Designing a minibinder for Aeropyrum prefoldin subunit alpha

The target is prefoldin subunit alpha from Aeropyrum.

Target sequence: MAQQMPSPEEIAAQLQMIRDQIAELQGVLAQLELRLRSVQAAKETVEKAAGQDGETLFPGDPELNTILKARLLEPGKAIVHLGLNVYAKLDTAKATEILAKKEDALKRSLETLKQELDKLSRTHDQYLQLLQALTAGQAAQQAGQQQKQGS

Starting binder: NKERKILDGDFDVDLILEVIEELKRRIDEEEGDEDESLADVFENPELARILRERLGDELYEELRRRVR

Computed backbone of the complex, before any changes:
């Protein structure tokens, strides 16, 4: 005989699978956000360096625990990562263009991933509501059976 | 660590970036960018064929020489 509804045990198993998938995608999301910020910082560095032909100050870290006074060996050039461990030496205008393309691709991946996480979250909530309703119904049925017997 | 390869000269970096992004989608994401290189692509016949088809023979062979 075919069943129309899953058991509470089946729903709980699905909830656990969905939670595991959400946690996995949240880790990917955090990694993509770090990559996006890194590309944005690279763009800013290339843009700020574009007009520098003398000595300038280079921060060693964002909180300025170290600062290096240096002069660029090749003003107007930057080495940009293309992926798969391949790099290219480009003028700063082209480097900025390439980094903008990488930024746009990361933004699109982030948007898609956020939409996937939202869908999983809604599915999780639907299954959780179903499980809670089934569990409440079982408790009410058991309580009604005990009242008939005890009284 | 794999040796970084820096392209110098007149390369079509827009095309190379586009093809690299396509290849990365075909490679298992669990392997990550840090573990994959273009040298590994040249050793995989299916990926190498895609690379040659997209870049053309001349650019493919020049890139192969630079990456080894």
């Amino acid at each position: 005989m075919a069943q129309q509804m899953p058991s509470p045990e089946e729903i709980a198993a699905q909830l656990q699978m969905i939670r595991d998938q959400i946690a996995e995608l949240q880790g990917v999301l955090a990694q993509l956000e770090l990559r996006l910020r890194s590309v944005q910082a690279a763009k800013e560095t290339v843009e700020k360096a574009a007009g520098q032909d003398g000595e300038t100050l280079f921060p060693g870290d964002p909180e300025l625990n170290t600062i290096l006074k240096a002069r660029l060996l090749e003003p107007g050039k930057a080495i940009v990562h293309l992926g798969l461990n391949v790099y290219a030496k480009l003028d700063t205008a082209k480097a900025t263009e390439i980094l903008a393309k990488k930024e746009d691709a990361l933004k699109r991946s982030l948007e898609t991933l956020k939409q996937e996480l939202d869908k999983l979250s809604r599915t999780h909530d639907q299954y959780l509501q179903l499980l809670q309703a089934l569990t409440a119904g079982q408790a009410a049925q058991q309580a009604g059976q005990q009242q008939k017997q005890g009284s | 660590n794999k040796e970084r390869k820096i392209l110098d000269g007149d390369f079509d970096v827009d095309l190379i970036l586009e093809v690299i992004e396509e290849l990365k989608r075909r490679i298992d994401e669990e392997e990550g960018d840090e573990d994959e290189s273009l040298a590994d692509v040249f050793e995989n016949p299916e990926l190498a064929r895609i690379l040659r088809e997209r870049l053309g023979d001349e650019l493919y062979e020049e890139l192969r020489r630079r990456v080894r």

All structures and outcomes here are computed predictions, not laboratory measurements.

Round 1. Binder loop residue E36 grazes target L84 and N85. Does E36->M reduce predicted binding relative to the parent, the best design so far? Result: No, predicted binding holds, and the parent stays. Methionine only brushes L84, so this position probably contributes little.

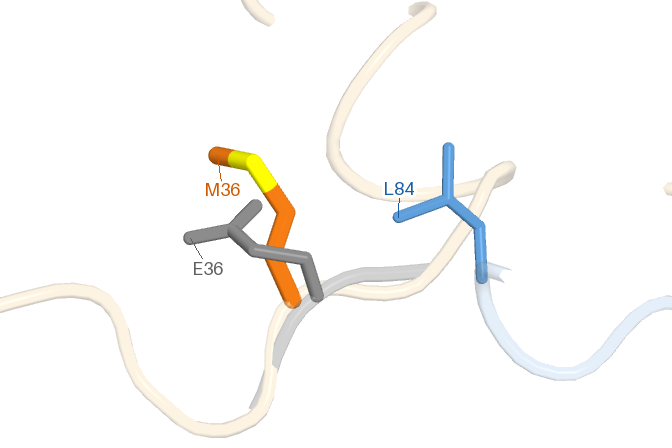
E36->M beside target L84, with the old side chain gray, the new one orange and target residues blue. Throughout, dashed lines are the polar contacts of just the one model drawn; some don't hold up in repeat predictions, and the text doesn't count them.

Round 2. Binder E3 hydrogen-bonds to target N85. In the first helix, L17 touches target L82, I98 and K101, and I20 covers target L82, G83, L84 and V86. In the second, L38 meets target V86 and forms a backbone bond with L84. Does E3->A + L17->F + I20->V + L38->K make a better binder? Result: No, a far worse one is predicted. F17 adds target K102, but V20 keeps only G83 and L84, and A3 and K38 lose their contacts. The binder shifts, possibly because charged lysine suits the nonpolar surface at V86 poorly.

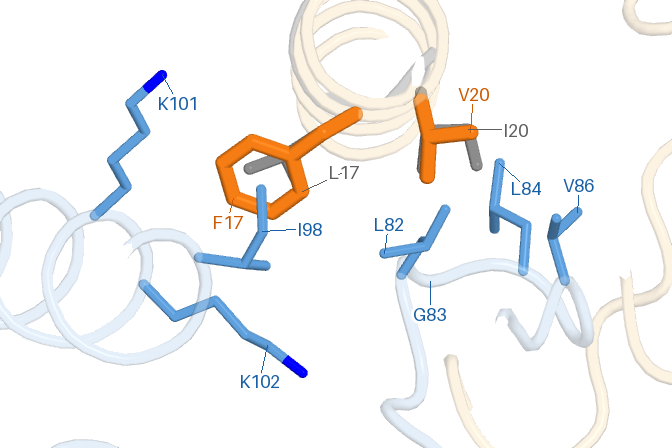
L17->F and I20->V with target L82, G83, L84, V86, I98, K101 and K102.

Round 3. Binder K2 and E3 lie by target N85, while I20 and L38 share target L84 and V86. How does K2->E + E3->L + I20->G + L38->Y affect binding strength? Result: Predicted strength falls sharply, and no reliable bound arrangement emerges. Glycine removes a hydrophobic side chain and tends to weaken helices, a plausible cause among the four changes.

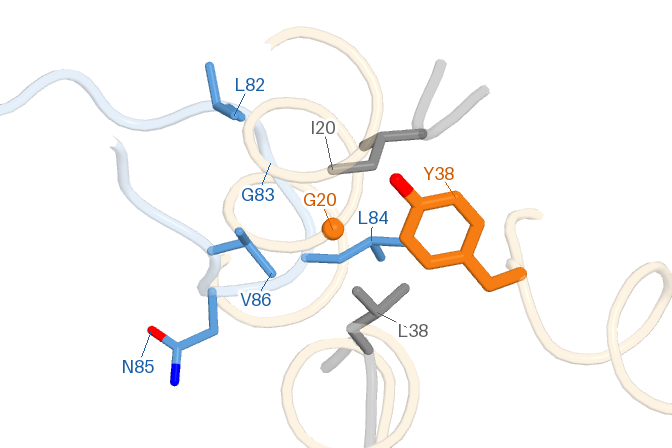
L38->Y and I20->G overlaid on the parent's pose, with target L82 through V86.

Round 4. K5, in the binder's strand, pairs its backbone with target Y87. Does the K5->V variant bind less or more avidly than the parent? Result: More avidly, by prediction, and it becomes the parent. V5 adds a backbone bond to target N85 and rests against V86, although a few contacts elsewhere fade. Valine favors strands and probably steadies the pairing.

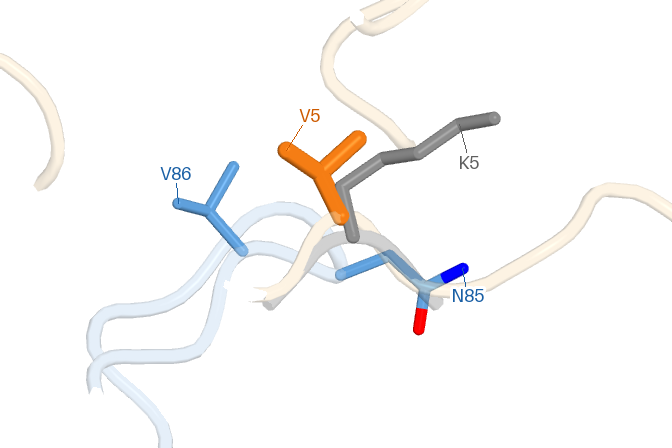
K5->V beside target N85 and V86.

Round 5. Binder V5 pairs with the target strand, and L17 touches target L82, I98, K101 and K102. Loop residue E34 forms a salt bridge with target R35, and helix residue V41 grazes target L84. What does V5->M + L17->Y + E34->W + V41->M do to complex formation? Result: It is predicted to be about unchanged, so the parent stays. M5 keeps valine's contacts and M41 settles against L84, while Y17 loses I98 and W34 loses the salt bridge. These effects may be small or may cancel.

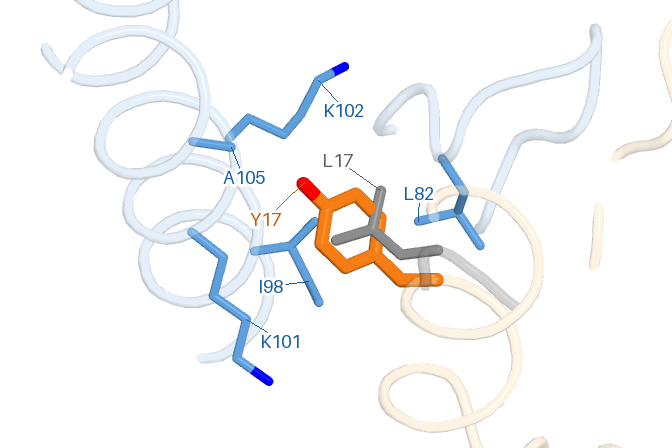
L17->Y with target L82, I98, K101, K102 and A105.

Round 6. Binder strand residue L7 rests on target V86 and A88 and makes backbone bonds to Y87 and K89. V5 and L38 also touch target V86, and E34 pairs with target R35. Does V5->N + L7->M + E34->W + L38->F reduce binding? Result: Yes, predicted binding drops greatly. M7 retains its contacts and W34 leaves the target. N5 and F38 both lose V86, and F38 loses the backbone bond to target L84. Since round 5 tolerates W34, the other changes are likelier causes.

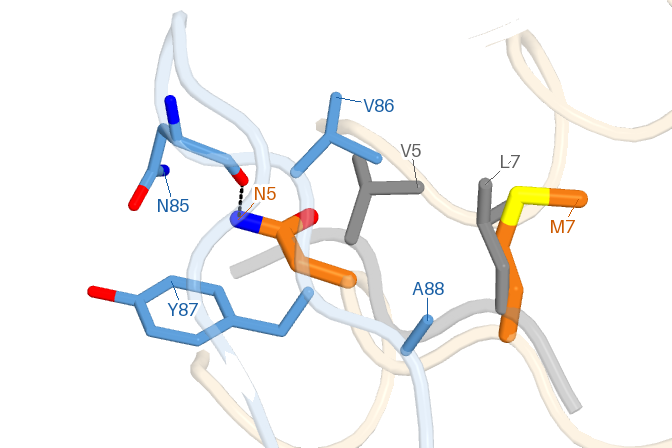
L7->M and V5->N with target N85, V86, Y87 and A88.

Round 7. Binder V5, L7 and I20 all touch target V86, and loop residue D8 forms a salt bridge with target K89. Does V5->F + L7->I + D8->G + I20->A make a better binder? Result: No, a worse one is predicted. F5 loses the backbone bond to target N85, G8 loses the salt bridge, and I7 and A20 no longer reach V86. Thinner hydrophobic packing and the missing charge pair may both matter.

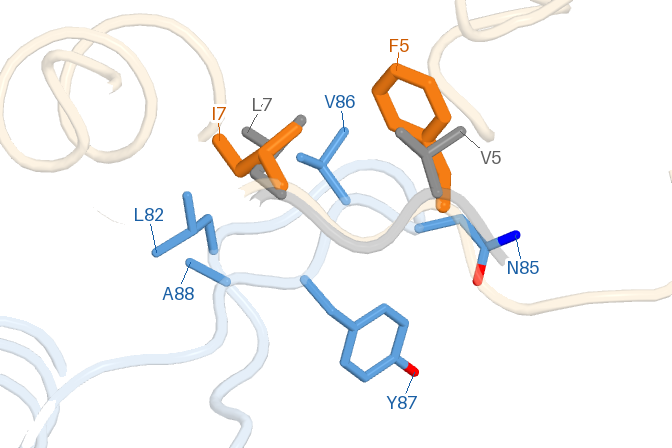
L7->I and V5->F with target L82, N85, V86, Y87 and A88.

Round 8. Binder loop residue R4 lies against target Y87. Along the first helix, I20 and L23 touch target L84, and I27 grazes it. How does R4->Y + I20->V + L23->I + I27->T affect binding strength? Result: Predicted strength is about the same, and the parent stays. Y4 touches target N85 and Y87, V20 gives up L82 and V86, and I23 and T27 draw back from L84. Valine seems tolerable at 20, which suggests it is not the sole problem in round 2.

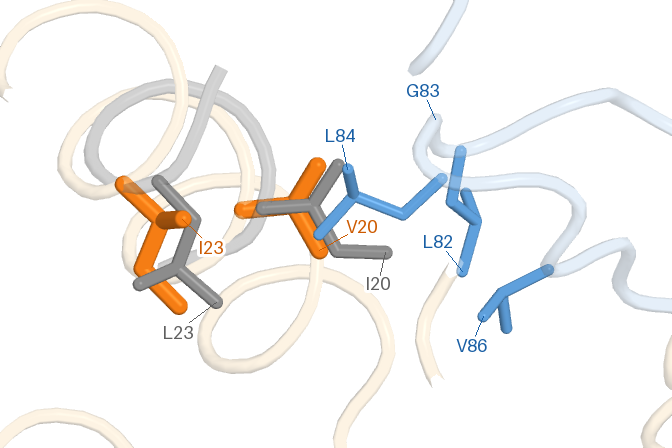
I20->V and L23->I with target L82, G83, L84 and V86.

Round 9. Binder D8 pairs with target K89, I16 and L17 touch target L82, and L23 touches target L84. Does the D8->F + I16->P + L17->M + L23->I variant bind less or more avidly? Result: Far less avidly, by prediction, with no trustworthy placement on the target. Proline may disrupt the helix that covers L82, and phenylalanine cannot form the salt bridge.

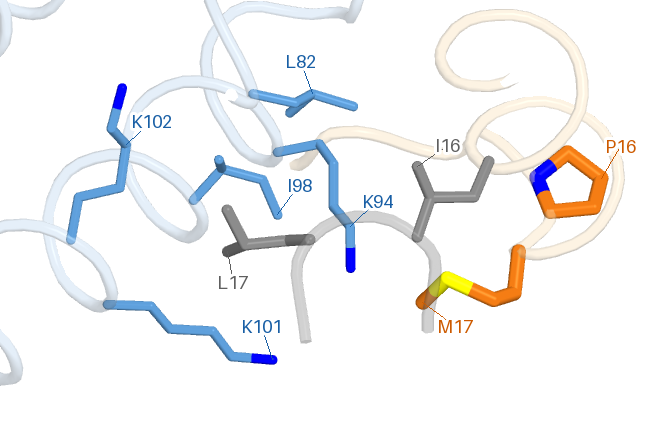
L17->M and I16->P overlaid on the parent's pose, with target L82, K94, I98, K101 and K102.

Round 10. The side chain of binder L7 spans target V86 and A88. What does L7->M alone do to complex formation? Result: It is predicted to be disfavored. M7 keeps the backbone bonds and A88 but here loses V86. Because M7 does reach V86 in round 6, the likelier lesson concerns shape: leucine may fit more snugly than flexible methionine.

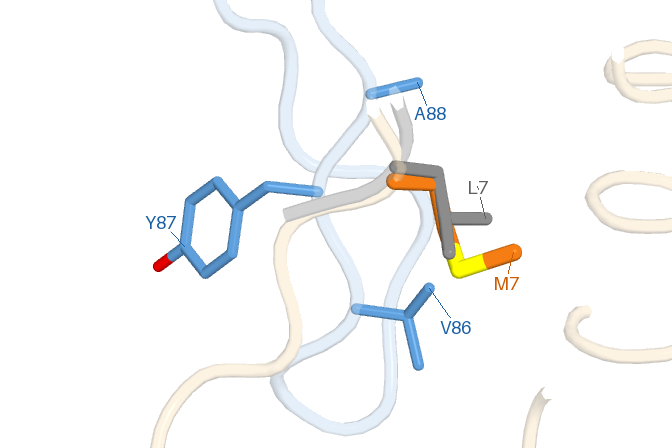
L7->M with target V86, Y87 and A88.

Round 11. Binder K2 grazes target N85. V13 nestles among target L82, L90 and I98, and L17 and I20 continue that hydrophobic helix face. Does K2->H + V13->L + L17->M + I20->D reduce binding? Result: Yes, a large loss is predicted, and the bound arrangement is uncertain. Aspartate brings charge to a nonpolar patch and leucine may crowd position 13, but their effects cannot be separated here.

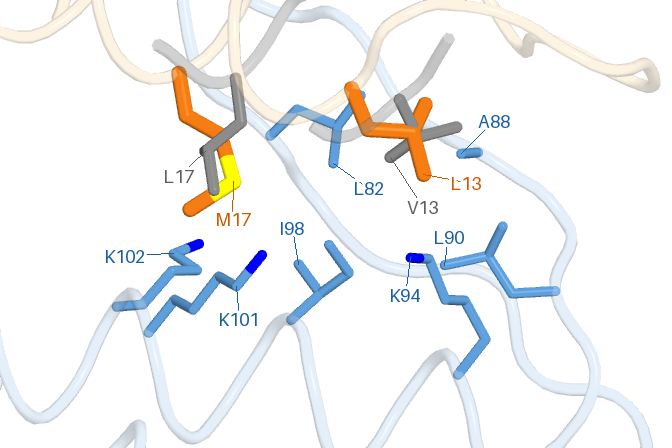
V13->L and L17->M with target L82, A88, L90, K94, I98, K101 and K102.

Round 12. Binder E3 grazes target N85, I16 touches target L82, and D8 and E34 pair with target K89 and R35. Does E3->R + D8->E + I16->Y + E34->L make a better binder? Result: No, a much worse one is predicted. R3 still grazes N85, E8 keeps its salt bridge and L34 loses contact. Y16 adds target V86 and a hydrogen bond to the G83 backbone. However, binder L7 loses target A88, and V13 loses target L90 and I98, so the bulky ring may be displacing its neighbors.

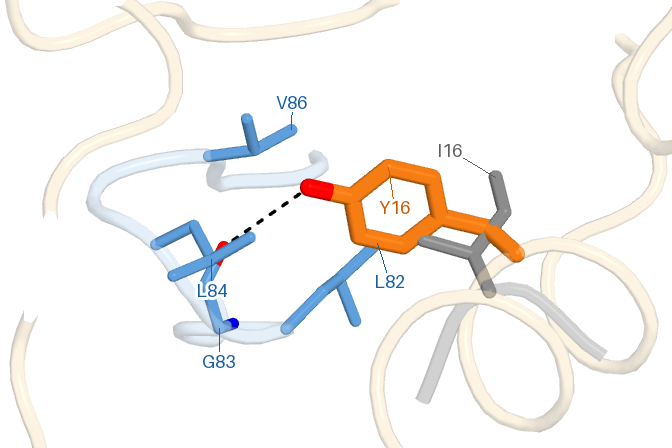
I16->Y with target L82, G83, L84 and V86.

Round 13. Binder R4 touches target Y87, and V5 pairs with the target strand. Loop residue S37 grazes target L84 and N85, while helix residue E43 has no lasting contact. How does R4->P + V5->L + S37->T + E43->A affect binding strength? Result: Predicted strength increases, making this the new parent. P4 stays on Y87, L5 keeps both backbone bonds but leaves V86, T37 rests against N85, and A43 remains clear of the target. Proline may stiffen the approach to the strand, though no single change can be credited.

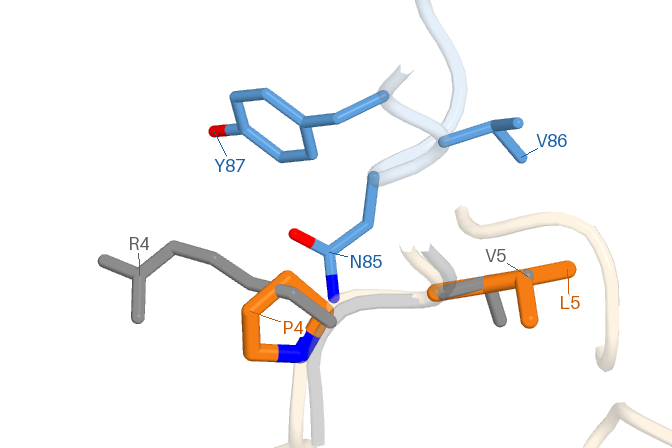
V5->L and R4->P with target N85, V86 and Y87.

Round 14. Binder D14 forms salt bridges with target K94 and K101 but sits near the like-charged E97. I6 grazes target I79 and Y87, E21 grazes target K102 and A105, and K24 touches target L84. Does the I6->V + D14->S + E21->Q + K24->P variant bind less or more avidly? Result: About equally avidly, by prediction, so the parent stays. V6 and Q21 remain peripheral, and P24 leaves L84 as other binder residues close in. S14 hydrogen-bonds to K94, and relief from repulsion may offset its lost salt bridges.

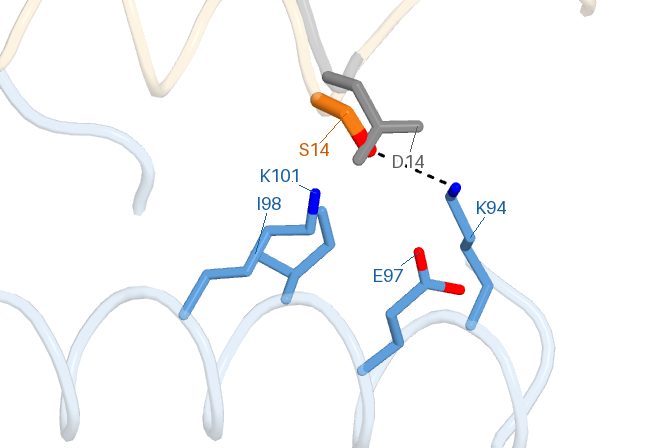
D14->S with target K94, E97, I98 and K101.

Round 15. Binder P4 touches target Y87, L7 spans target V86 and A88, and T37 touches target N85. V67, near the binder's end, has no lasting contact. What does P4->L + L7->I + T37->D + V67->L do to complex formation? Result: It is predicted to be disfavored. L4 keeps Y87, D37 only skims the target and L67 stays clear. I7 again misses V86, and binder D8 loses its salt bridge. Isoleucine's branching may fit poorly here, though it is not tested alone.

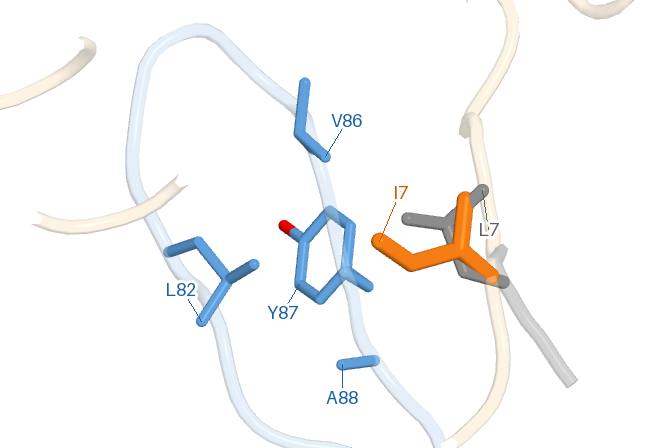
L7->I with target L82, V86, Y87 and A88.

Round 16. Binder L5 makes backbone bonds to target N85 and Y87. Does L5->F reduce binding? Result: Yes, predicted binding falls. F5 keeps both bonds and adds target V86, so the contacts do not explain the loss. The rigid ring may suit this strand less well than an aliphatic side chain.

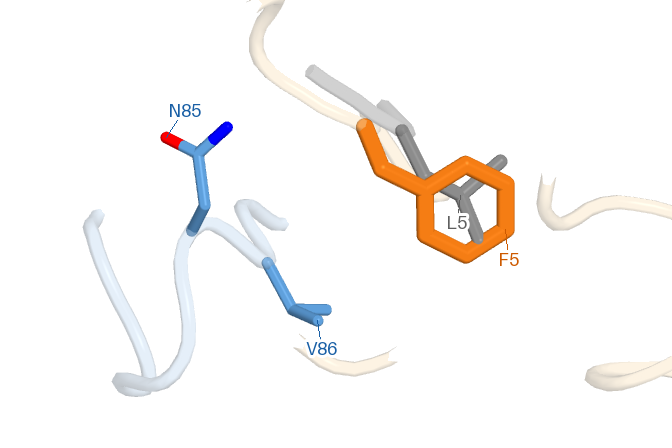
L5->F beside target N85 and V86.

Round 17. Binder L5 pairs with the target strand, I16 touches target L82, K24 touches target L84, and E36 grazes L84 and N85. Does L5->K + I16->L + K24->E + E36->I make a better binder? Result: No, a worse one is predicted. K5 and L16 keep their contacts, I36 brushes L84, and E24 gains a hydrogen bond to its backbone. However, binder L7 and V13 lose target A88, and I20 loses target V86. Looser packing may be responsible, and round 4 also casts suspicion on lysine at 5.

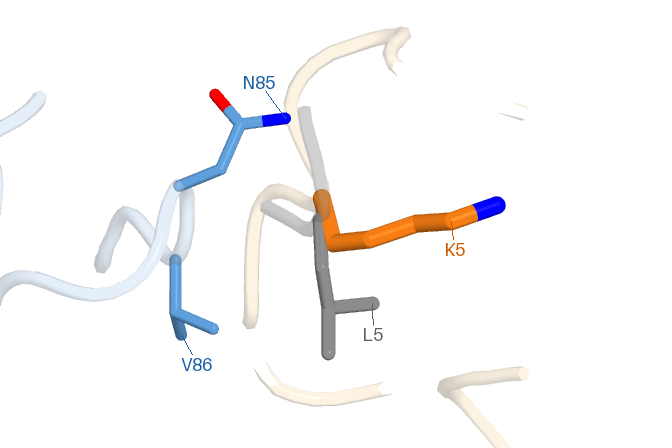
L5->K beside target N85 and V86.

Round 18. Binder L17 lies among target L82, I98, K101 and K102. How does L17->Y alone affect binding strength? Result: Predicted strength is essentially unaffected, and the parent stays. Y17 loses I98, and binder I16 loses L82. The long, flexible target lysines probably accommodate the ring.

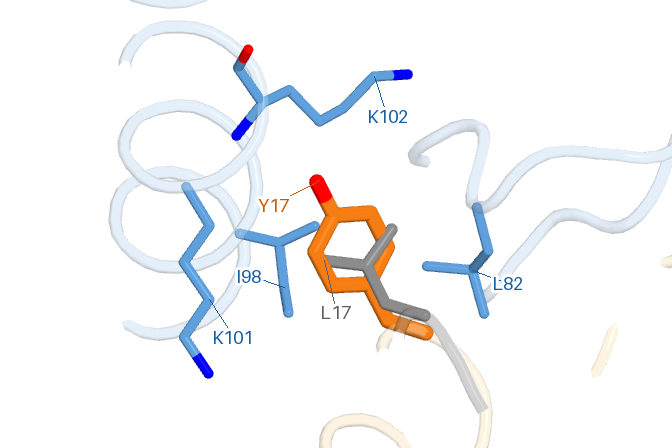
L17->Y with target L82, I98, K101 and K102.

Round 19. Binder I20 covers target L82, G83, L84 and V86. Does the I20->D variant bind less or more avidly? Result: Far less avidly, by prediction. D20 keeps only G83 and L84. Valine loses the same contacts in round 8 without evident cost, so the likely problem is aspartate's charge against a hydrophobic surface.

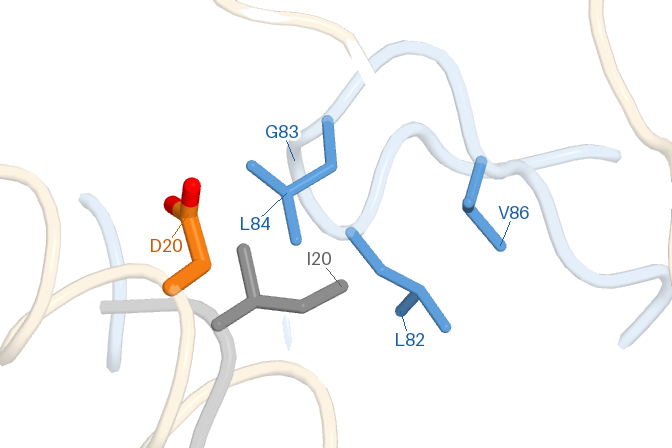
I20->D with target L82, G83, L84 and V86.

The best design is the round 13 variant, which is predicted to bind far better than the start and has a confidently modelled interface. Relative to the start, it carries R4->P + K5->L + S37->T + E43->A.

Final binder: NKEPLILDGDFDVDLILEVIEELKRRIDEEEGDEDETLADVFANPELARILRERLGDELYEELRRRVR

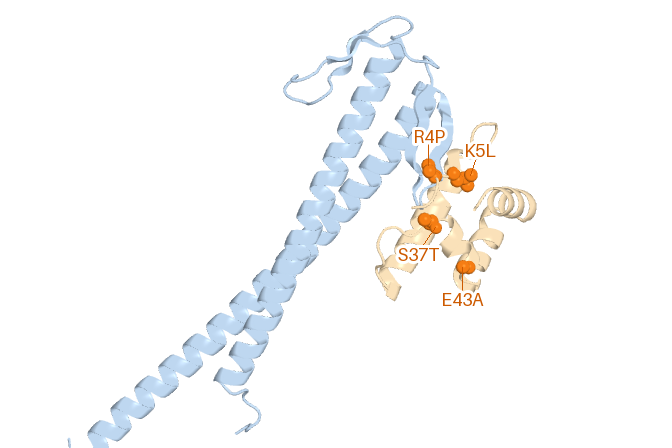
The final complex, with the target pale blue, the binder pale orange and side chains that differ from the start as orange spheres.

The predictions favor a binder that pairs a strand with target N85 through K89 and covers the neighboring hydrophobic patch with a helix. On the strand, they prefer an aliphatic residue such as valine or leucine at binder position 5, and leucine at 7 against target V86 and A88. An acidic residue at 8 complements target K89, although its contribution is not isolated.

On the helix, the predictions favor a hydrophobic face of V13, I16, L17 and I20 over target L82, V86, L90 and I98. Position 20 needs a nonpolar side chain, with valine apparently acceptable. Position 17 accepts tyrosine, and the salt bridges at 14 and 34 appear dispensable. Binder L38, which holds target L84 and V86, seems worth keeping, since every combination replacing it fares far worse.

The clearest things to avoid are aspartate at 20, methionine at 7 and phenylalanine at 5. Combined changes also warn against isoleucine at 7, proline or tyrosine at 16, and glycine or alanine at 20. Additional contacts alone do not ensure better predicted binding.